Recognition of a HEPN domain protein by a helical minibinder

The target is a HEPN domain-containing protein from Sulfolobaceae, and the binder has 90 residues. All structures and binding effects described here are model predictions, not experimental findings.

Target: MNNSALASEYLLRATRTLKESTEAFNDGDLYFTVVRCKETLDNIASTLLSLYAVIPESGSSVDVLGYLIESRELDRTTKAVISEIQDLWREIFPLTLLHESPTKAPSVPARQGEVDLLLKRVTSVFDKVREIFDGFHN

Starting design: MSRRRRAERAGLSEEEFDRYKEEFLRLMRELLRTGDYSKLDRIIELAEKLDLSDDDIQGLKDMKDFIEEMGFSKSVKPFIKGLIEEVEEW

The predicted pose of the binder on its target:
Amino acid sequence: MNNSALASEYLLRATRTLKESTEAFNDGDLYFTVVRCKETLDNIASTLLSLYAVIPESGSSVDVLGYLIESRELDRTTKAVISEIQDLWREIFPLTLLHESPTKAPSVPARQGEVDLLLKRVTSVFDKVREIFDGFHN
Amino acid sequence: MSRRRRAERAGLSEEEFDRYKEEFLRLMRELLRTGDYSKLDRIIELAEKLDLSDDDIQGLKDMKDFIEEMGFSKSVKPFIKGLIEEVEEW
Repeated sequence: MNNSALASEYLLRATRTLKESTEAFNDGDLYFTVVRCKETLDNIASTLLSLYAVIPESGSSVDVLGYLIESRELDRTTKAVISEIQDLWREIFPLTLLHESPTKAPSVPARQGEVDLLLKRVTSVFDKVREIFDGFHN
Repeated sequence: MSRRRRAERAGLSEEEFDRYKEEFLRLMRELLRTGDYSKLDRIIELAEKLDLSDDDIQGLKDMKDFIEEMGFSKSVKPFIKGLIEEVEEW
């Protein structure tokens, strides 16, 4: 499967994981909202890597985005979008760890506002990646 | 992998495989040309009969969900084209 086809597949997968995140948030399941946001970030990272023919050997696609910045001539908009994905990835990671205690659930009132903001920002960066993708496919 | 080996893996005779493959490609090309996704459930069924990879089958299901929510757009076209090109070589 070629680069554009693979990028399209990851973008479609990101659409699904973002929808699932929104549904989880509306159901009040903040942990699942965060997990699906993390998957969405990884899927849109995979979208960008696929457009540039970069295949990560292991680990998360977000971890490889720095390589893309250093190894390719990217325009300013694409660099900014990658930076936003990386910033969100760093912010989201601690939130996924808070549910590792088997005897405690995350504090719902303190987290709801943070997760709502996270979901809005992930939605925004997803839209920017879709625009970058569409720009490759006039 | 030979066409005979692919038919065997799918549990089909070579004749059955060819018929399903030709229908799959016809419907996929129609989808690409017109944007009419009314036969997408049949396309997914054919993908399962032809033993497409789990990733490709999930991609078709994800595409169905995308089109139902956002409409047919250029976001889906490269996936459709890529899958057509892959199956044509079988």

The binder presents helices 4 and 5 and the loop between them. Its M63, F66 and F79 gather around target L12, while its D62 and E69 form salt bridges with target R16 and K19, respectively. In the loop, K74 rests against target D134, and S75 hydrogen-bonds to target S8 and D134. Binder P78 lies against target S4, S8, F133 and H137. Binder D55 and D56 sit near the like-charged target E9.

(1) Carrying D62E, E69D, V76S and F79M, the binder is predicted to attach far less firmly than the starting design. No reliable pose emerges. Binder D62, V76 and F79 all border target L12, so disturbed packing there is plausible, but no single replacement can be blamed.

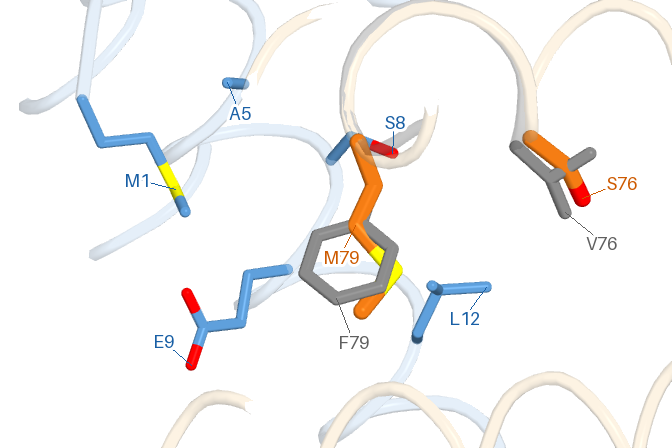
F79M and V76S, overlaid on the earlier pose near target M1, E9 and L12, with old side chains gray, new ones orange and target residues blue. Throughout, dashed lines are the polar contacts of just the one model drawn; some don't hold up in repeat predictions, and the text doesn't count them.

(2) The binder bearing F66R and E85R falls far below the running best in the model, with no dependable placement. Binder F66 normally covers target L12 and T15, whereas E85 only grazes target N2. Putting a charge against the leucine is the likelier cause.

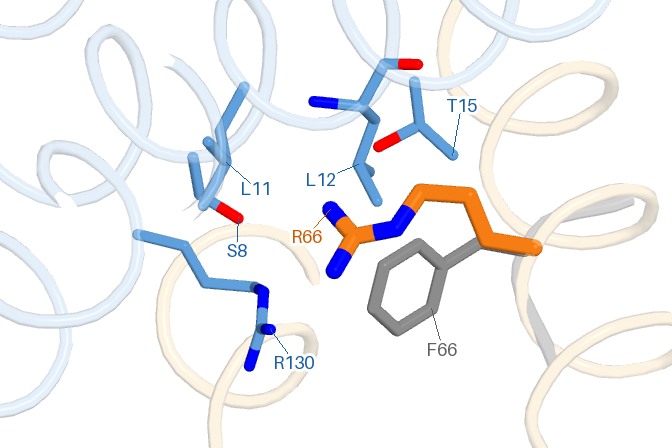
F66R, overlaid on the earlier pose beside target L12, T15 and R130.

(3) With D65E, the computed interaction is essentially undisturbed. The aspartate has no lasting target contact, and the longer glutamate only brushes target R16 and K19. The starting design remains the running best.

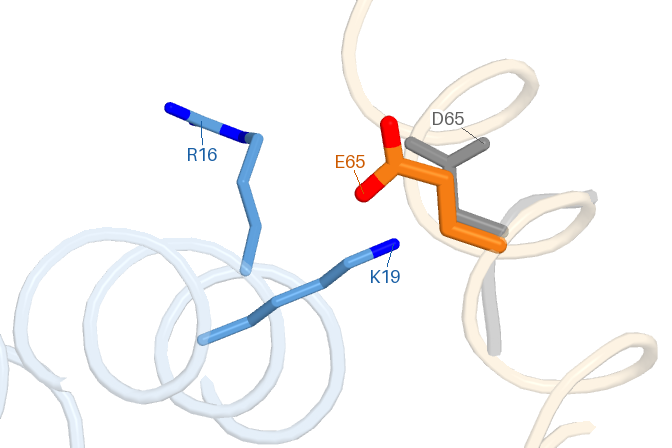
D65E beside target R16 and K19.

(4) According to the prediction, F79H makes the binder far worse at holding the target, and its position becomes uncertain. The phenylalanine lies against target M1, E9 and L12. Histidine's smaller, more polar ring presumably cannot supply the same hydrophobic packing.

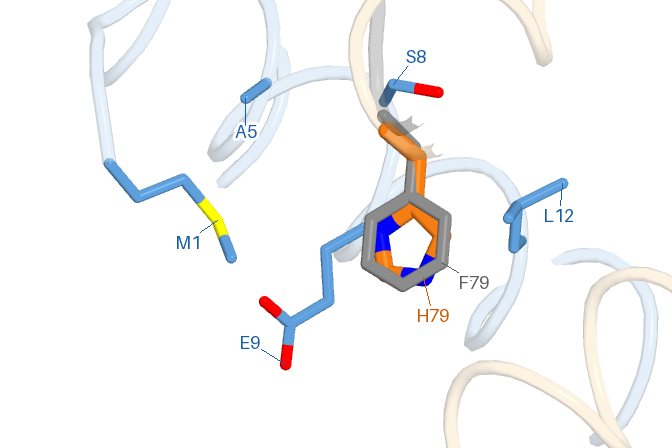
F79H among target M1, S8, E9 and L12.

(5) The E69D mutant is classed as enhancing predicted affinity and becomes the running best. The shorter acid keeps the salt bridge to target K19 but no longer packs against it, and binder K74 gains a hydrogen bond to target N138. A small adjustment in seating may explain the benefit.

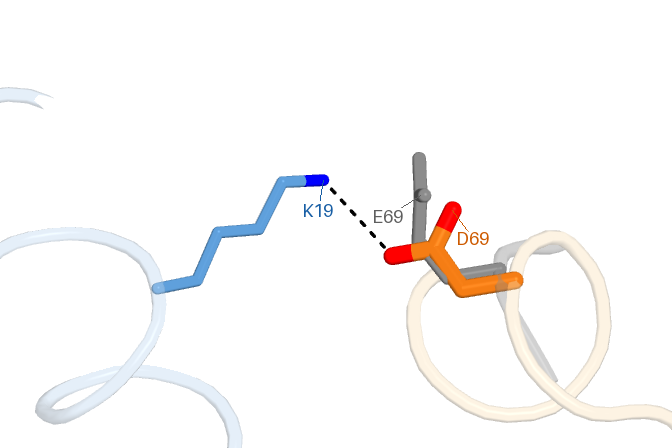
E69D opposite target K19.

(6) Carrying D62G and D65E, the binder is expected to attach more firmly, and both replacements are kept. Glycine gives up packing and a salt bridge to target R16, but binder E65 takes over that bridge and lies along target R16 and K19. Binder D55 now pairs with target R13, and binder D56 gains a backbone hydrogen bond with target E9. Since D65E alone changes little in mutant 3, removing the side chain at 62 may let the helix settle into these contacts.

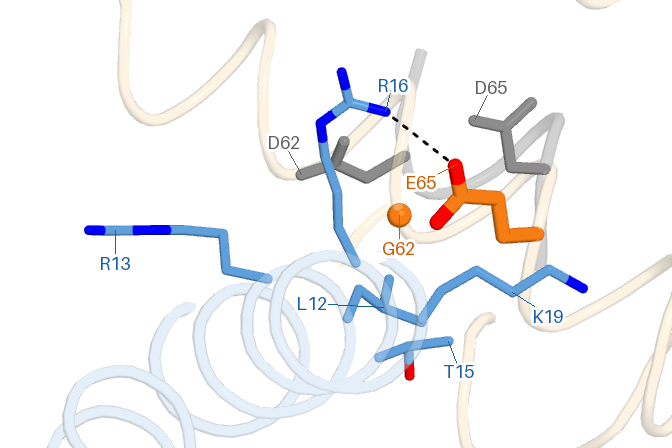
D62G and D65E facing target L12, R13, R16 and K19.

(7) The binder bearing G62V and K74N greatly underperforms the running best in the model and finds no convincing pose. Branched valine may crowd target L12 and R16, while asparagine may forfeit the lysine's contacts with target D134 and N138.

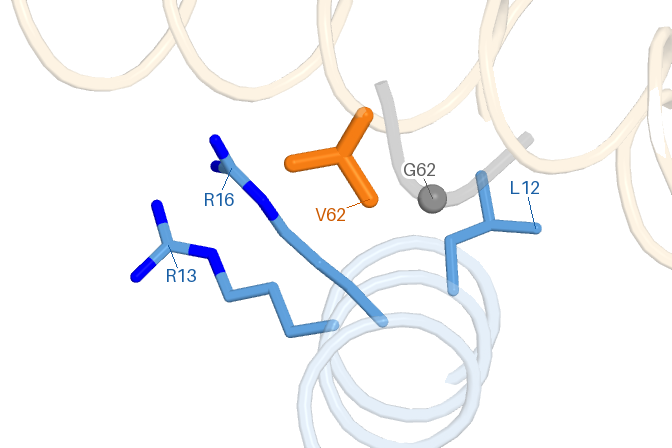
G62V beside target L12, R13 and R16.

(8) With D56K, G62D, D69E and K74P, the predicted interaction is severely undermined. Binder K56, D62 and E69 form salt bridges with target E9, R16 and K19, respectively. However, binder D55 loses target R13, binder Q58 loses a hydrogen bond to target R16, and proline surrenders most of the lysine's contacts. These losses apparently outweigh the new charge pairs.

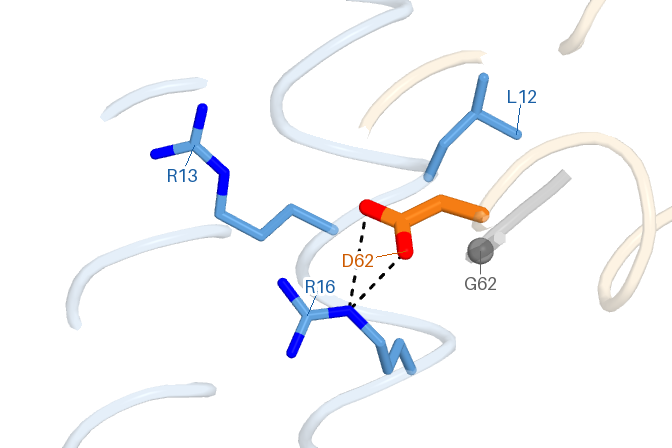
G62D beside target L12, R13 and R16.

(9) According to the prediction, D56R, F66Q, K74Q and P78T make the binder worse at holding the target. Binder R56 pairs with target E9, binder Q66 hydrogen-bonds to target T15, and both Q74 and T78 touch target F133. Yet binder S75 loses its hydrogen bonds to target S8 and D134, and binder V76 leaves target L12, suggesting a loosened loop.

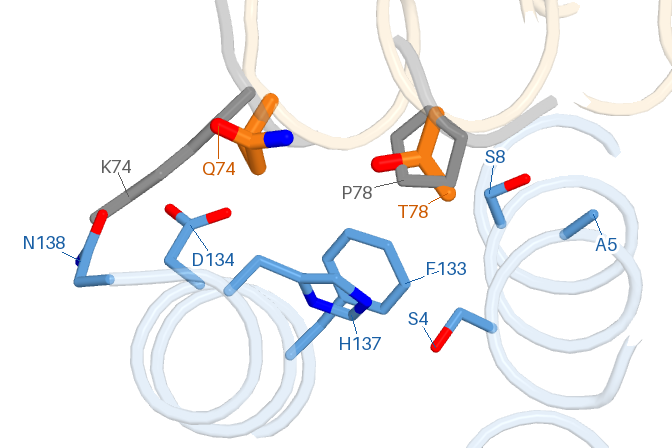
P78T and K74Q near target S4, S8, F133, D134 and H137.

(10) The mutant with G59S, G62D, D69E and F79L is classed as sharply reducing predicted affinity. Binder S59 gains a hydrogen bond to target E9, and binder D62 again pairs with target R16. Leucine at 79, however, retains only target M1, abandoning S8, E9 and L12. As in mutant 8, binder D55 loses target R13, hinting that the restored side chains at 62 and 69 disfavor this pairing.

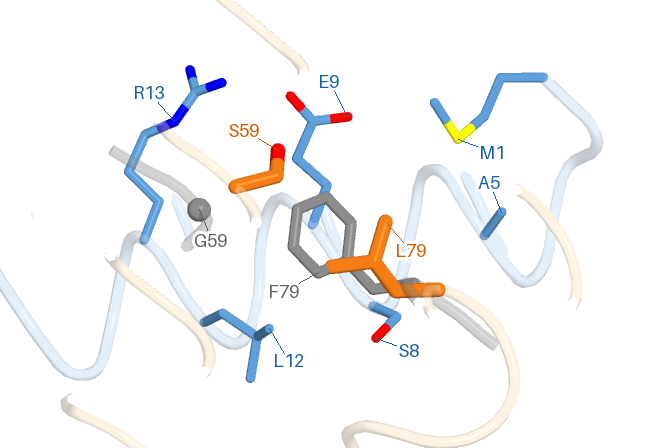
F79L and G59S near target M1, S8, E9 and L12.

(11) Carrying E65N, D69N, V76L and E86P, the binder is predicted to attach far less firmly. It adopts a different pose, with both asparagines at target D63 and the leucine on target P94. Neutralizing the acids that pair with target R16 and K19 may release helix 4, and proline may distort helix 5.

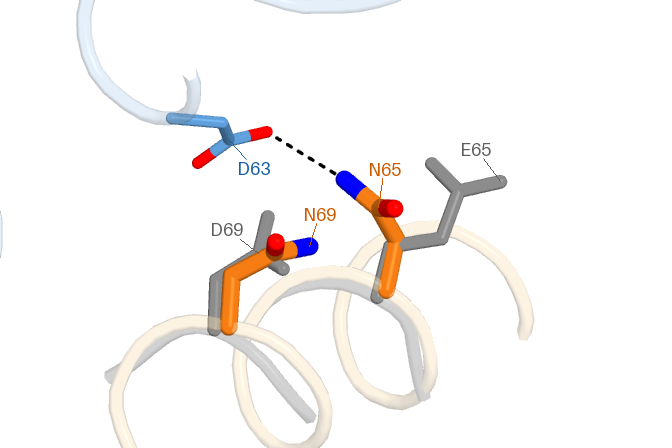
E65N and D69N near target D63, with the old binder overlaid on the new pose.

(12) The binder bearing E8R, D56S, E65L and K81E outperforms the running best in the model and takes its place. Serine removes a negative charge beside target E9, though the backbone hydrogen bond goes too and binder D55 now sits near that glutamate. Leucine loses the salt bridge but still lies against target R16 and K19, probably along their hydrocarbon stems. Binder positions 8 and 81 make no lasting target contact, and the individual contributions remain unresolved.

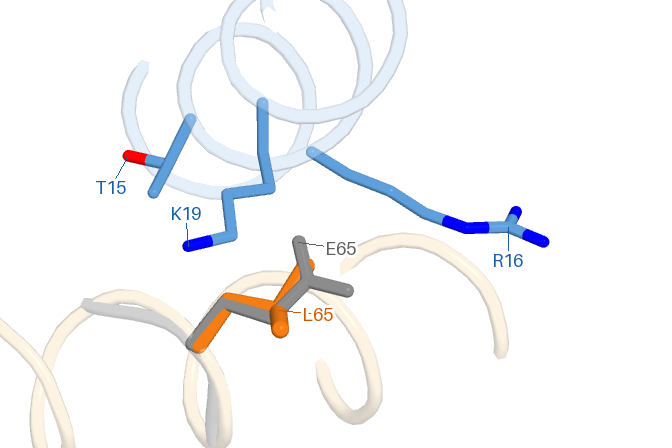
E65L beside target T15, R16 and K19.

(13) With G62W and P78Q, the computed interaction is badly undermined, leaving no trustworthy pose. Tryptophan probably cannot fit where glycine faces target L12 and R16. Flexible, polar glutamine may also lose proline's fit against target F133 and H137.

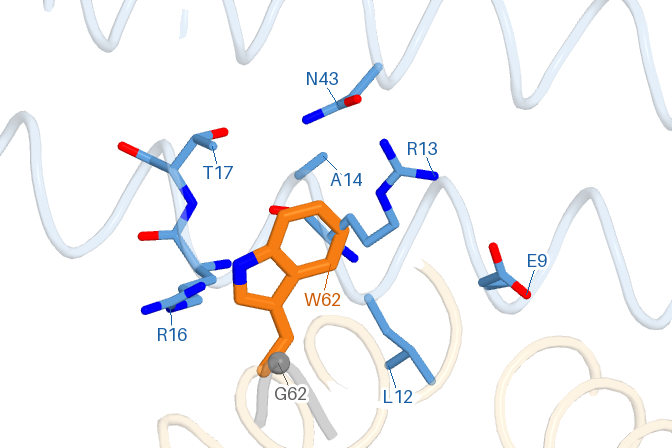
G62W, overlaid on the earlier pose near target L12, R13 and R16.

(14) According to the prediction, D55L and L65A make the binder much worse at holding the target. Leucine at 55 touches target R13 but cannot pair with its charge, and alanine seems too short to cover target R16 and K19. A new salt bridge from binder E68 to target K19 does not compensate.

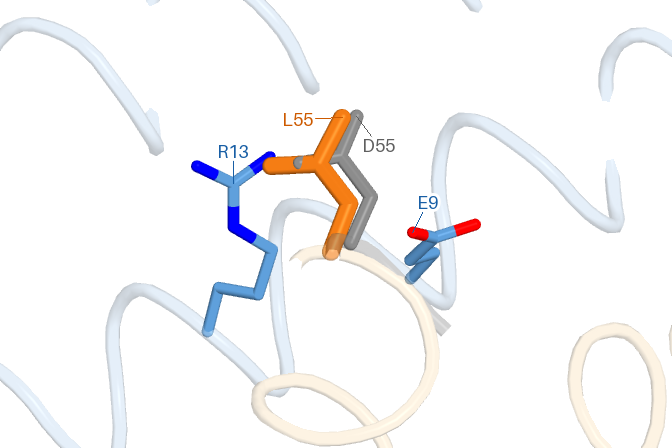
D55L beside target E9 and R13.

(15) The mutant with F66M, K74H, L83P and E86H is classed as greatly reducing predicted affinity, and no credible pose remains. It removes the ring lying on target L12, T15 and R130, and the lysine bonded to the backbone of target D134. Proline replaces a leucine touching target M1 and may kink helix 5. Any of these could contribute.

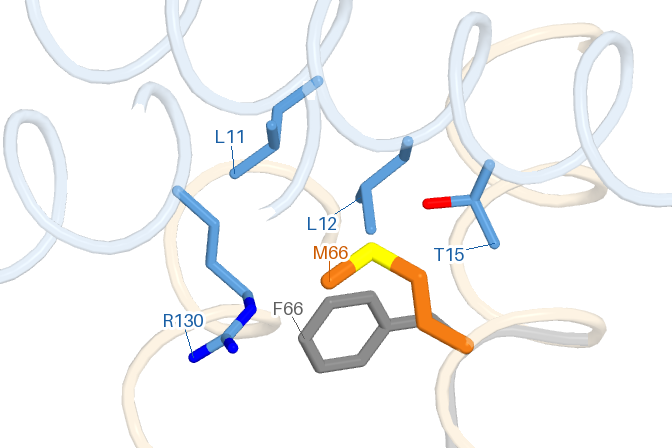
F66M, overlaid on the earlier pose beside target L12, T15 and R130.

(16) Carrying D55F and E85H, the binder is expected to attach far less firmly. The ring spreads over target L6, E9, Y10 and R13 but loses the salt bridge, while position 85 gives up only a glancing contact with target N2. Together with mutant 14, this suggests that charge matters more than bulk at 55.

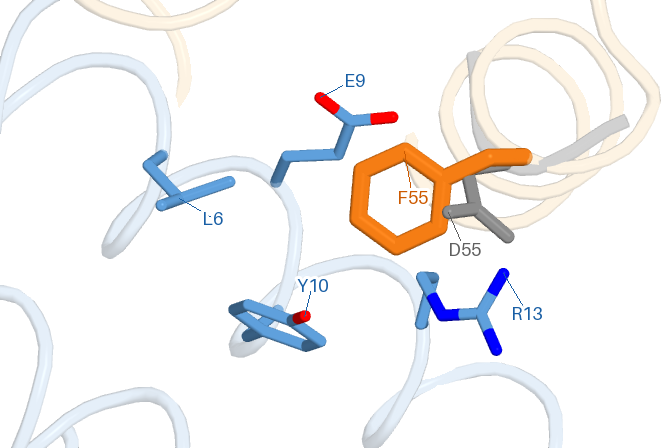
D55F among target L6, E9, Y10 and R13.

The best design overall is mutant 12, predicted to bind far better than the starting design. It carries E8R, D56S, D62G, D65L, E69D and K81E.

Final design: MSRRRRARRAGLSEEEFDRYKEEFLRLMRELLRTGDYSKLDRIIELAEKLDLSDDSIQGLKGMKLFIEDMGFSKSVKPFIEGLIEEVEEW

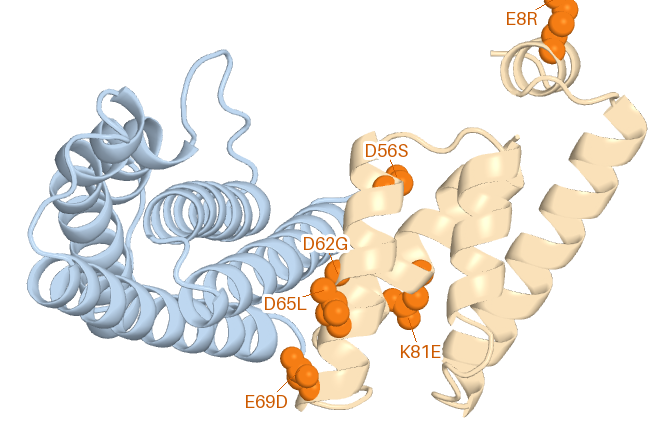
The final complex, with the target pale blue, the binder pale orange and side chains that differ from the start as orange spheres.

Against this target, the predictions favor a hydrophobic cluster of binder M63, F66, V76 and F79 around target L12. Phenylalanine at 79 has the clearest support, since replacing it alone is very costly. Alongside, binder K74 and S75 supply hydrogen bonds to target D134, and binder P78 fits against target F133 and H137.

Along the target's basic stretch of R13, R16 and K19, the favored binder has an acid at 55, glycine at 62 and leucine at 65, with a small neutral residue at 56 near target E9. These preferences come from combined replacements. Aspartate at 69 improves on glutamate by itself, although its salt bridge is not among the final design's main contacts. The predictions argue against bulk at 62, losing the rings at 66 and 79, new prolines in helix 5, and adding salt bridges at the expense of established contacts.